Engineer: A glutamate sits among the leucines of a helix on our target, a transcriptional regulator, putting a charge in the middle of an otherwise greasy site. The binder is a nanobody.

The target sequence is: MPEISRFLGIIITMYYNDHPPPHFHVRYNQQKAIIDIETLSILEGKLSSRVLALVLEWANLHTAELMDNWEKARLNSPLEKIEPLE

The starting nanobody is: EVQLVESGGGVVQPGGSLRLSCAASGFTLSNGIMYWYRQAAGIERELIAAITPNGGANYVDSVKGRFTISRDNSENTMYLQMNSLRAEDTGLYYCARSLRTGPSGSFDLDESSSWGQGTLVTVSS

This is the structural model for those sequences.
């Protein structure tokens, strides 16, 4: 499962050949979630308030890059790292 | 110049409903993520709902299915519809703007202008 970003202990990953809708995976310690790239809504799992806010802020800045990686993953092309939240 | 004003709080019985408003001035509310937080006595503020520029809504488990976040871009106002209120929903409710204001990552982190003054919700048992 390729890691495409990491910041503040939060790990962002994306699977190859995953099911629509376009989404990414989030892990922070025991917390896991799947987030829709287009709406930034949680599709599955849960995150604490702080982790959720950080992930939403990061993803809102990088929606285009996330969609590009989704397309690369669908085509079995190498994914690009996305800049972490600073 | 940036201001957030919460309103709509009050005293309500368990099972009741309230609609909170967050009027924004000095910025366009839909350009960033907007948040609702609440603070019960002796506890730090916790995020309870968020709405993204694309209209995606997120809720913590304790309010999911009971609260609905929304916004009216023509009035530059965000709302929180609270149904089936419980005693544990008692607290001071704040709206907050996104920590970042544009693609370059500049943001307004540490000012009271990122928070409203809060509106008190009391659910009497």

How do they meet?

Analyst: The structures and binding effects here are all computed, and only experiments could confirm them. Numbering runs sequentially along each chain, with no antibody scheme. Your glutamate is target Glu57, which hydrogen-bonds to binder Tyr35 in CDR1 and Ser98 in CDR3. CDR2 lies along the target loop from Glu38 to Ile42, and the binder's framework Leu47 rests against target Ser49 and Leu52.

Engineer: What happens with Ile33→Tyr in CDR1, plus Ala50→Leu and Pro53→Ser in CDR2?

Analyst: Computed binding goes down sharply. In the parent, meaning the best design so far, Ile33 lies against target Leu56, Glu57 and Asn60, while Ala50 grazes Leu56 and Pro53 meets Asn60. The variant cannot be placed reliably. Larger side chains may crowd the helix, but no single substitution can be blamed.

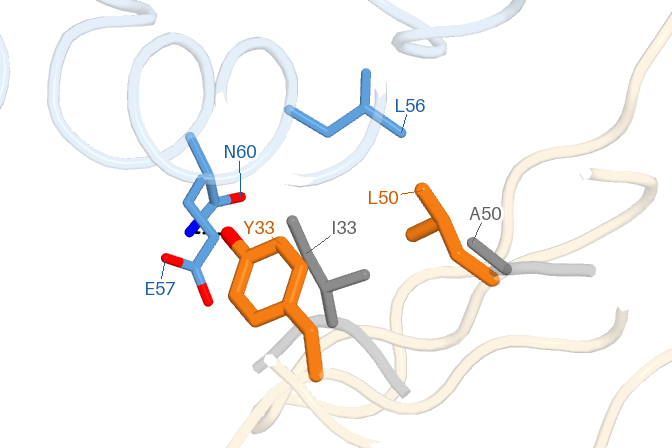
Ile33→Tyr and Ala50→Leu, with old side chains gray, new ones orange, and target Leu56, Glu57 and Asn60 blue. In every panel, a dashed line is a polar contact in that particular model; only those that persist from model to model count as bonds in the text.

Engineer: And Asn58→Gln, in CDR2?

Analyst: That is expected to help, and the design becomes the parent. Asn58 hydrogen-bonds to the backbone of target Leu40 and Ile42 and touches target Leu52. The longer glutamine instead leans on target Ser41 and Leu56. Elsewhere, binder Thr52 loosens from target Leu40, while binder Leu99 reaches Glu57, Phe107 reaches Leu61, and Glu111 forms a salt bridge with Arg50. The gain may partly reflect that wider resettling.

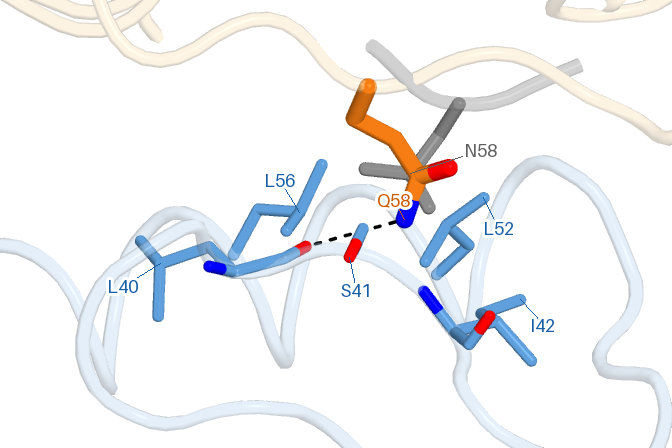
Asn58→Gln beside target Leu40, Ser41, Ile42, Leu52 and Leu56.

Engineer: What about Thr52→Leu with Gly56→Asn, both in CDR2?

Analyst: Computed binding goes up, so both carry forward. Thr52 only skims target Leu40 and Asn60, whereas leucine settles against Leu40 in a hydrophobic pairing. Gly56 hardly reaches target Thr39, but asparagine hydrogen-bonds to the backbone of target Glu38. Either substitution could be responsible, and the gain comes despite losing the recent Phe107 and Glu111 contacts.

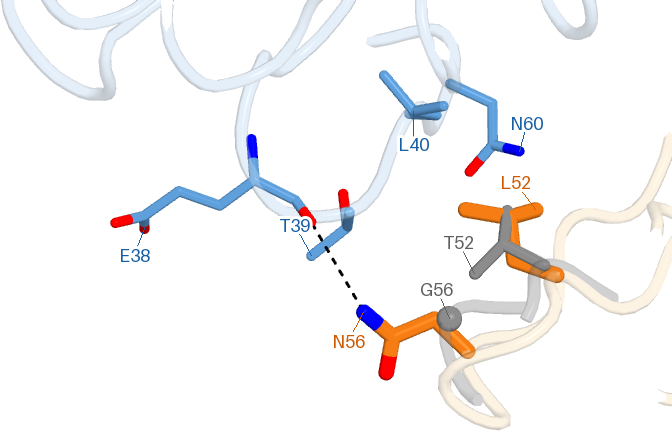
Thr52→Leu and Gly56→Asn with target Glu38, Thr39, Leu40 and Asn60.

Engineer: How does a design with Ile33→Ala, Asn56→Asp and Ser98→Thr fare?

Analyst: The combination is expected to hurt badly, and no dependable complex emerges. Alanine would give up much of Ile33's contact with the helix. Aspartate cannot donate Asn56's hydrogen bond to the target backbone, and threonine adds a methyl where Ser98 bonds to target Glu57. Any of these might matter.

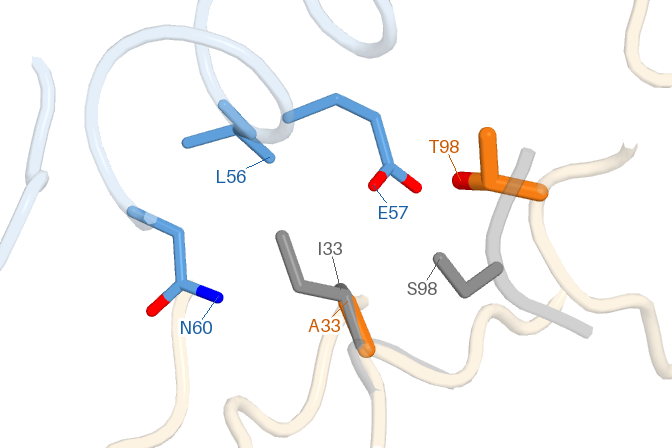
Ile33→Ala and Ser98→Thr laid onto the parent's pose, near target Leu56, Glu57 and Asn60.

Engineer: Suppose we take Ile33→Pro, Leu52→Val and Gln58→Asn.

Analyst: Computed binding goes far down, leaving the new contacts uncertain. Proline could distort the backbone where Ile33 meets the helix. The other substitutions shorten side chains that reach target Leu40 and Ser41, so they may contribute too.

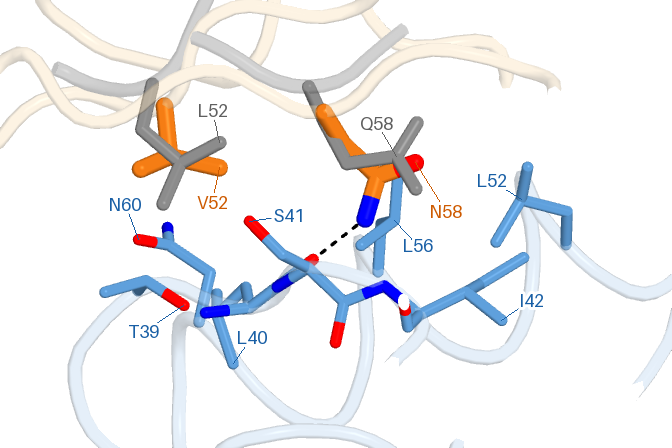
Gln58→Asn and Leu52→Val near target Leu40, Ser41, Ile42 and Leu56.

Engineer: What does Asp108→Tyr do in CDR3?

Analyst: It is expected to hurt. A charge gives way to an aromatic ring, but neither residue keeps a lasting contact with the target, so the contacts do not explain the loss.

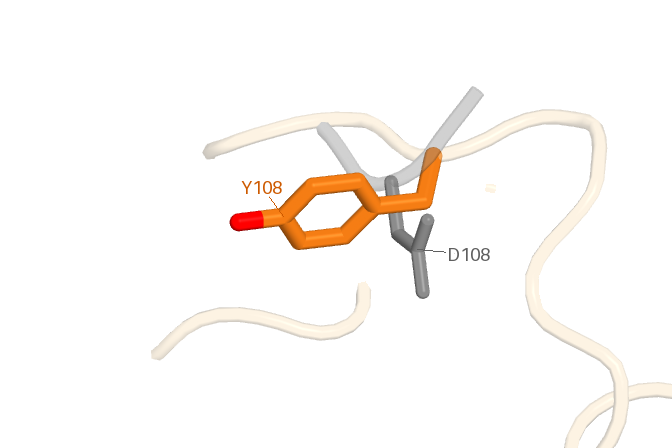
Asp108→Tyr, with no target residue close enough to draw.

Engineer: And Gln58→Tyr, together with Leu99→Arg and Arg100→Tyr in CDR3?

Analyst: Computed binding goes down. Tyr58 keeps target Ser41 and adds target Ile42 and Leu52, while Tyr100 keeps Leu61 and adds Leu85. However, Leu99 rests on target Ala53 and Glu57 and bonds to Glu57 through its backbone, whereas Arg99 merely brushes that glutamate. This loss may outweigh the added contacts, though it is not isolated.

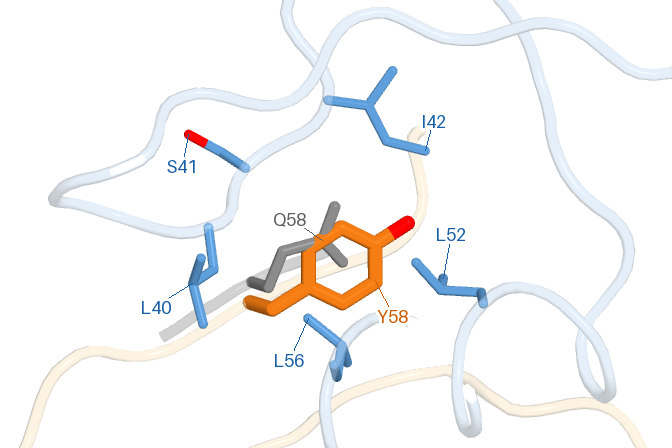
Gln58→Tyr among target Leu40, Ser41, Ile42, Leu52 and Leu56.

Engineer: What if Asp108→Tyr comes with Ser113→Phe, also in CDR3?

Analyst: The pair is expected to hurt. Neither position engages the target consistently, before or after. Binder Arg100 loses its contact with target Leu61, which suggests an indirect effect on the loop.

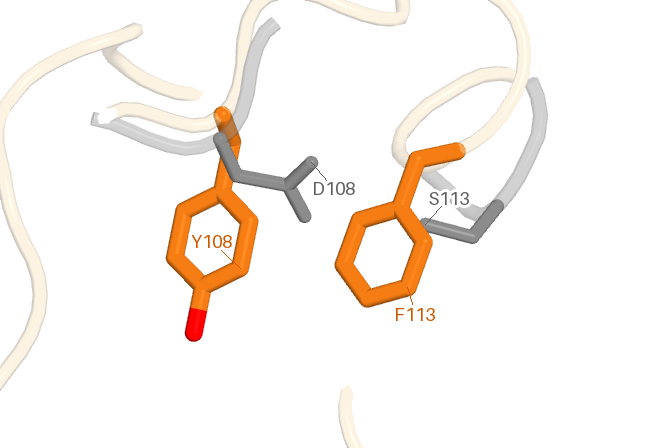
Ser113→Phe and Asp108→Tyr, with no target residue within drawing range.

Engineer: How about Ala50→Ile and Ser98→Lys?

Analyst: Computed binding goes down steeply, with no trustworthy arrangement of the chains. Lysine might seem a natural partner for target Glu57, but it is much longer than the serine already bonded there. Isoleucine likewise adds bulk where alanine just reaches target Leu56. Crowding at either spot is plausible.

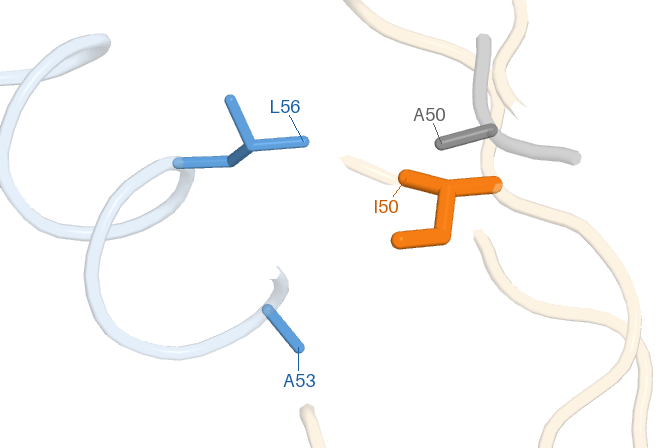
Ala50→Ile next to target Ala53 and Leu56.

Engineer: And Gln58→Tyr paired with Ser98→Lys?

Analyst: That is expected to hurt greatly. The parent's contacts here are with target Ser41 and Glu57, and what replaces them is unresolved. Tyr58 allows a defined complex in an earlier design, so suspicion falls more on the lysine.

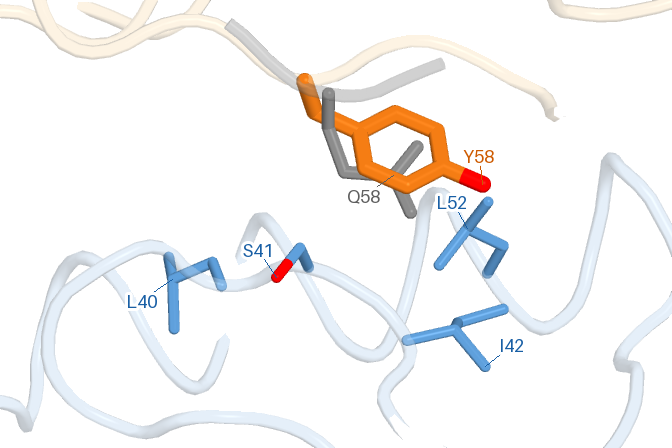
Gln58→Tyr with target Leu40, Ser41, Ile42 and Leu52.

Engineer: What comes of Gln58→Tyr with Phe107→Met and Leu109→Trp in CDR3?

Analyst: Computed binding goes down. Tyr58 touches target Leu52 and Leu56 as well as Ser41. Trp109 leans on target Arg50, which leucine only grazes, and binder Leu99 gains Leu54. Against that, Met107 keeps target Leu85 but drops phenylalanine's contact with Glu57, and binder Asn56 loses its bond to Glu38. The added bulk may displace useful interactions.

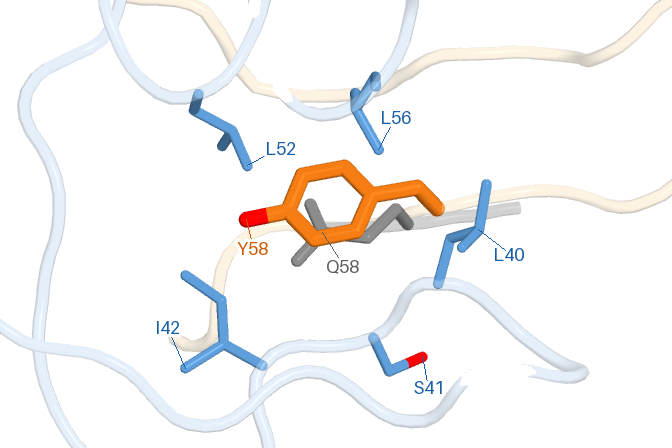
Gln58→Tyr alongside target Ser41, Leu52 and Leu56.

Engineer: And Gln58→Val with Phe107→Met and Leu109→Tyr?

Analyst: Computed binding goes up by a large margin, and this design becomes the parent. Val58 exchanges target Ser41 for Leu40 and Leu56, which suit a compact hydrophobic side chain. Met107 and Tyr109 make no persistent target contact. Binder Leu99 also lets go of Glu57, and Arg100 of Leu61. Valine's fit is the most visible explanation, but the substitutions come together, so the credit stays shared.

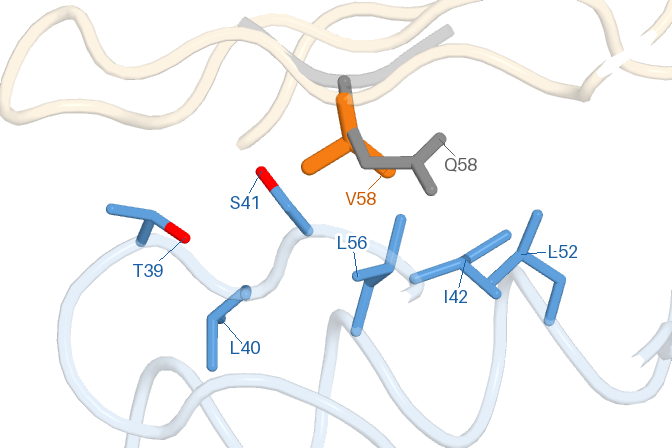
Gln58→Val amid target Leu40, Ser41, Ile42, Leu52 and Leu56.

Engineer: What about Ile33→Tyr with Arg100→Leu?

Analyst: They are expected to hurt severely, and the binder finds no reliable position. In the parent, Ile33 sits on the helix and Arg100 lies against target Glu57 and Leu85. Tyrosine may be too large, and leucine removes a positive charge near the glutamate.

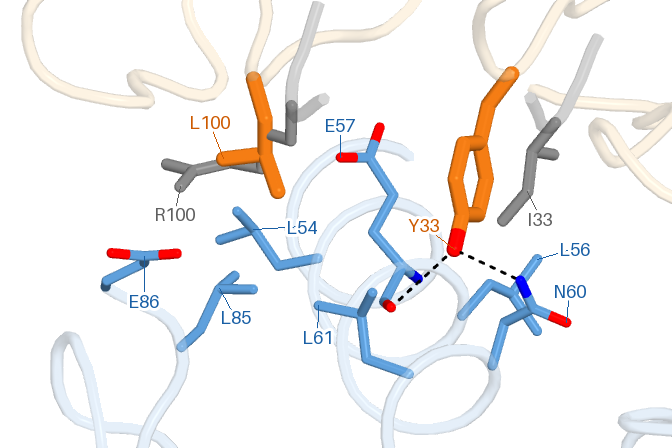
Ile33→Tyr and Arg100→Leu near target Leu56, Glu57, Asn60 and Leu85.

Engineer: And Pro53→Leu alone?

Analyst: Computed binding goes down heavily. Proline rests against target Asn60, while the leucine design has no well-defined complex. This loss belongs to one substitution. Proline's compact ring probably holds CDR2 in shape or fits where leucine cannot.

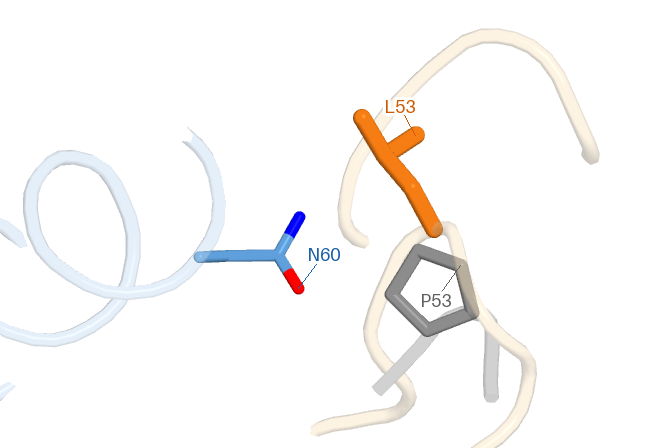
Pro53→Leu beside target Asn60.

Engineer: How do Ala50→Leu and Tyr59→Trp fare in CDR2?

Analyst: They are expected to hurt a great deal. Ala50 and Tyr59 only brush target Leu56 and Ile42, respectively, and their replacements cannot be located with confidence. Light contact need not mean spare room: every design enlarging Ala50 does much worse, though always alongside other substitutions.

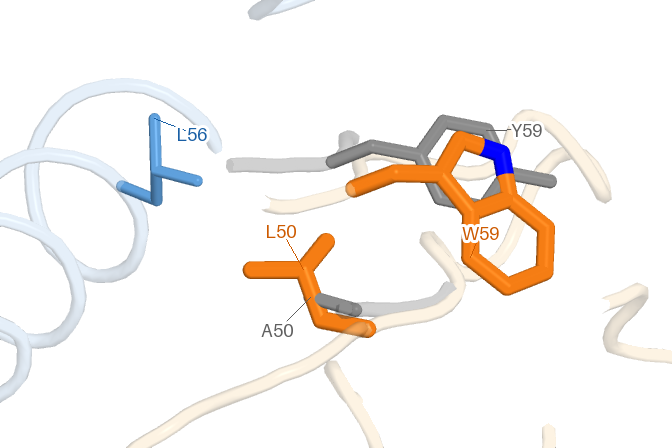
Ala50→Leu and Tyr59→Trp with target Leu56.

Engineer: What does Val58→Phe do?

Analyst: Computed binding goes down. The ring keeps target Leu56 and adds target Ser41, Ile42 and Leu52, but loses Leu40. Binder Leu99 even gains Ala53, Leu54 and a backbone bond to Glu57. With position 58 isolated, this suggests that valine's compact fit matters more than broader contact.

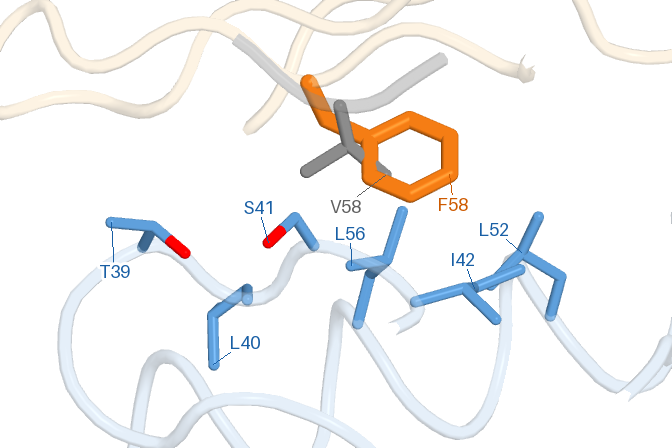
Val58→Phe among target Leu40, Ser41, Ile42, Leu52 and Leu56.

Engineer: And Tyr35→Val with Leu52→Asn?

Analyst: Expect them to hurt strongly, with no credible complex predicted. Tyr35 lies on target Ala53 and hydrogen-bonds to Glu57, a bond valine's side chain cannot make. Asparagine puts a polar group where binder Leu52 meets target Leu40. Either could account for the drop.

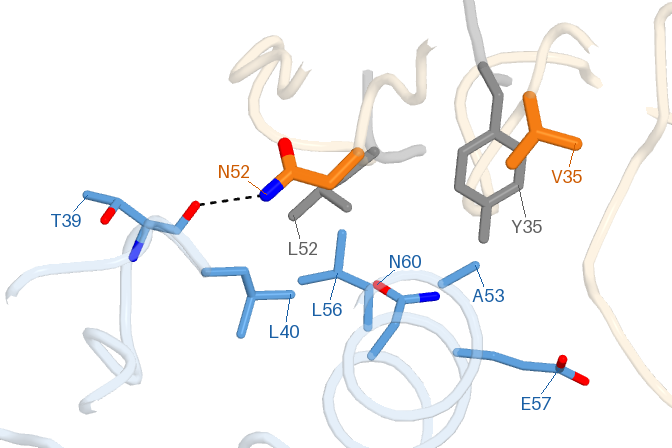
Leu52→Asn and Tyr35→Val near target Leu40, Ala53, Leu56 and Glu57.

Engineer: What about Ser104→Arg in CDR3?

Analyst: Computed binding is essentially unchanged, so the parent stays. Serine skims target Leu61. Arginine lies against target Glu86, forming a salt bridge and a hydrogen bond between backbones. The cost of ordering and desolvating these groups may cancel the benefit.

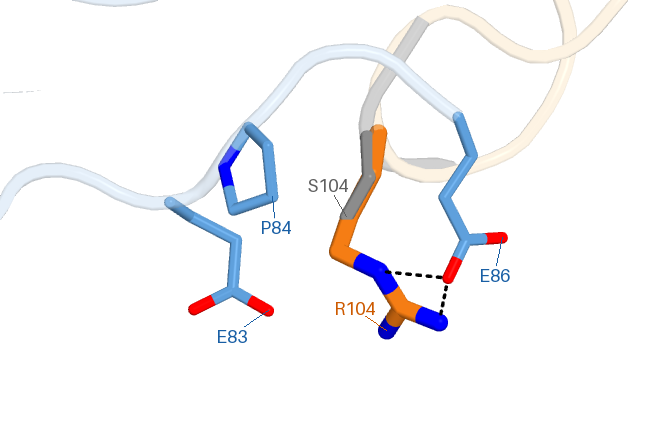
Ser104→Arg with target Glu83, Pro84 and Glu86.

Engineer: Which design comes out best overall?

Analyst: The one carrying Thr52→Leu, Gly56→Asn, Asn58→Val, Phe107→Met and Leu109→Tyr. Its computed binding is far above the start's, and its interface is confidently predicted.

Its sequence is: EVQLVESGGGVVQPGGSLRLSCAASGFTLSNGIMYWYRQAAGIERELIAAILPNGNAVYVDSVKGRFTISRDNSENTMYLQMNSLRAEDTGLYYCARSLRTGPSGSMDYDESSSWGQGTLVTVSS

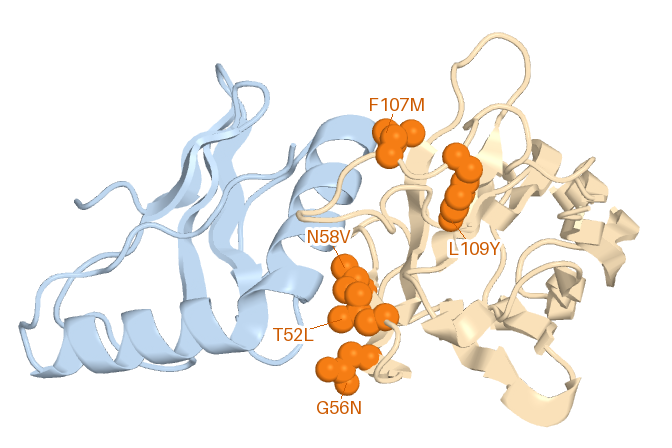
The whole final complex, with the target pale blue, the binder pale orange, and side chains that differ from the start as orange spheres.

Engineer: So what does this target want from a binder?

Analyst: The predictions favor hydrogen-bond donors for target Glu57, here Tyr35 and the small Ser98, surrounded by close nonpolar contact. Binder Ile33, Leu47 and Pro53 supply that along the helix, with Arg100 against target Glu57 and Leu85. At the target loop, they favor aliphatic side chains, with binder Leu52 on Leu40 and Val58 between Leu40 and Leu56, plus Asn56 bonding to the Glu38 backbone.

They disfavor an aromatic ring at binder position 58, leucine at 53 and tyrosine at 108. Replacing Ile33 or Tyr35 and enlarging Ala50 or Ser98 also look risky, though that evidence comes only from combined substitutions. Overall, they favor a snug fit over added bulk, even when the bulk touches more of the target.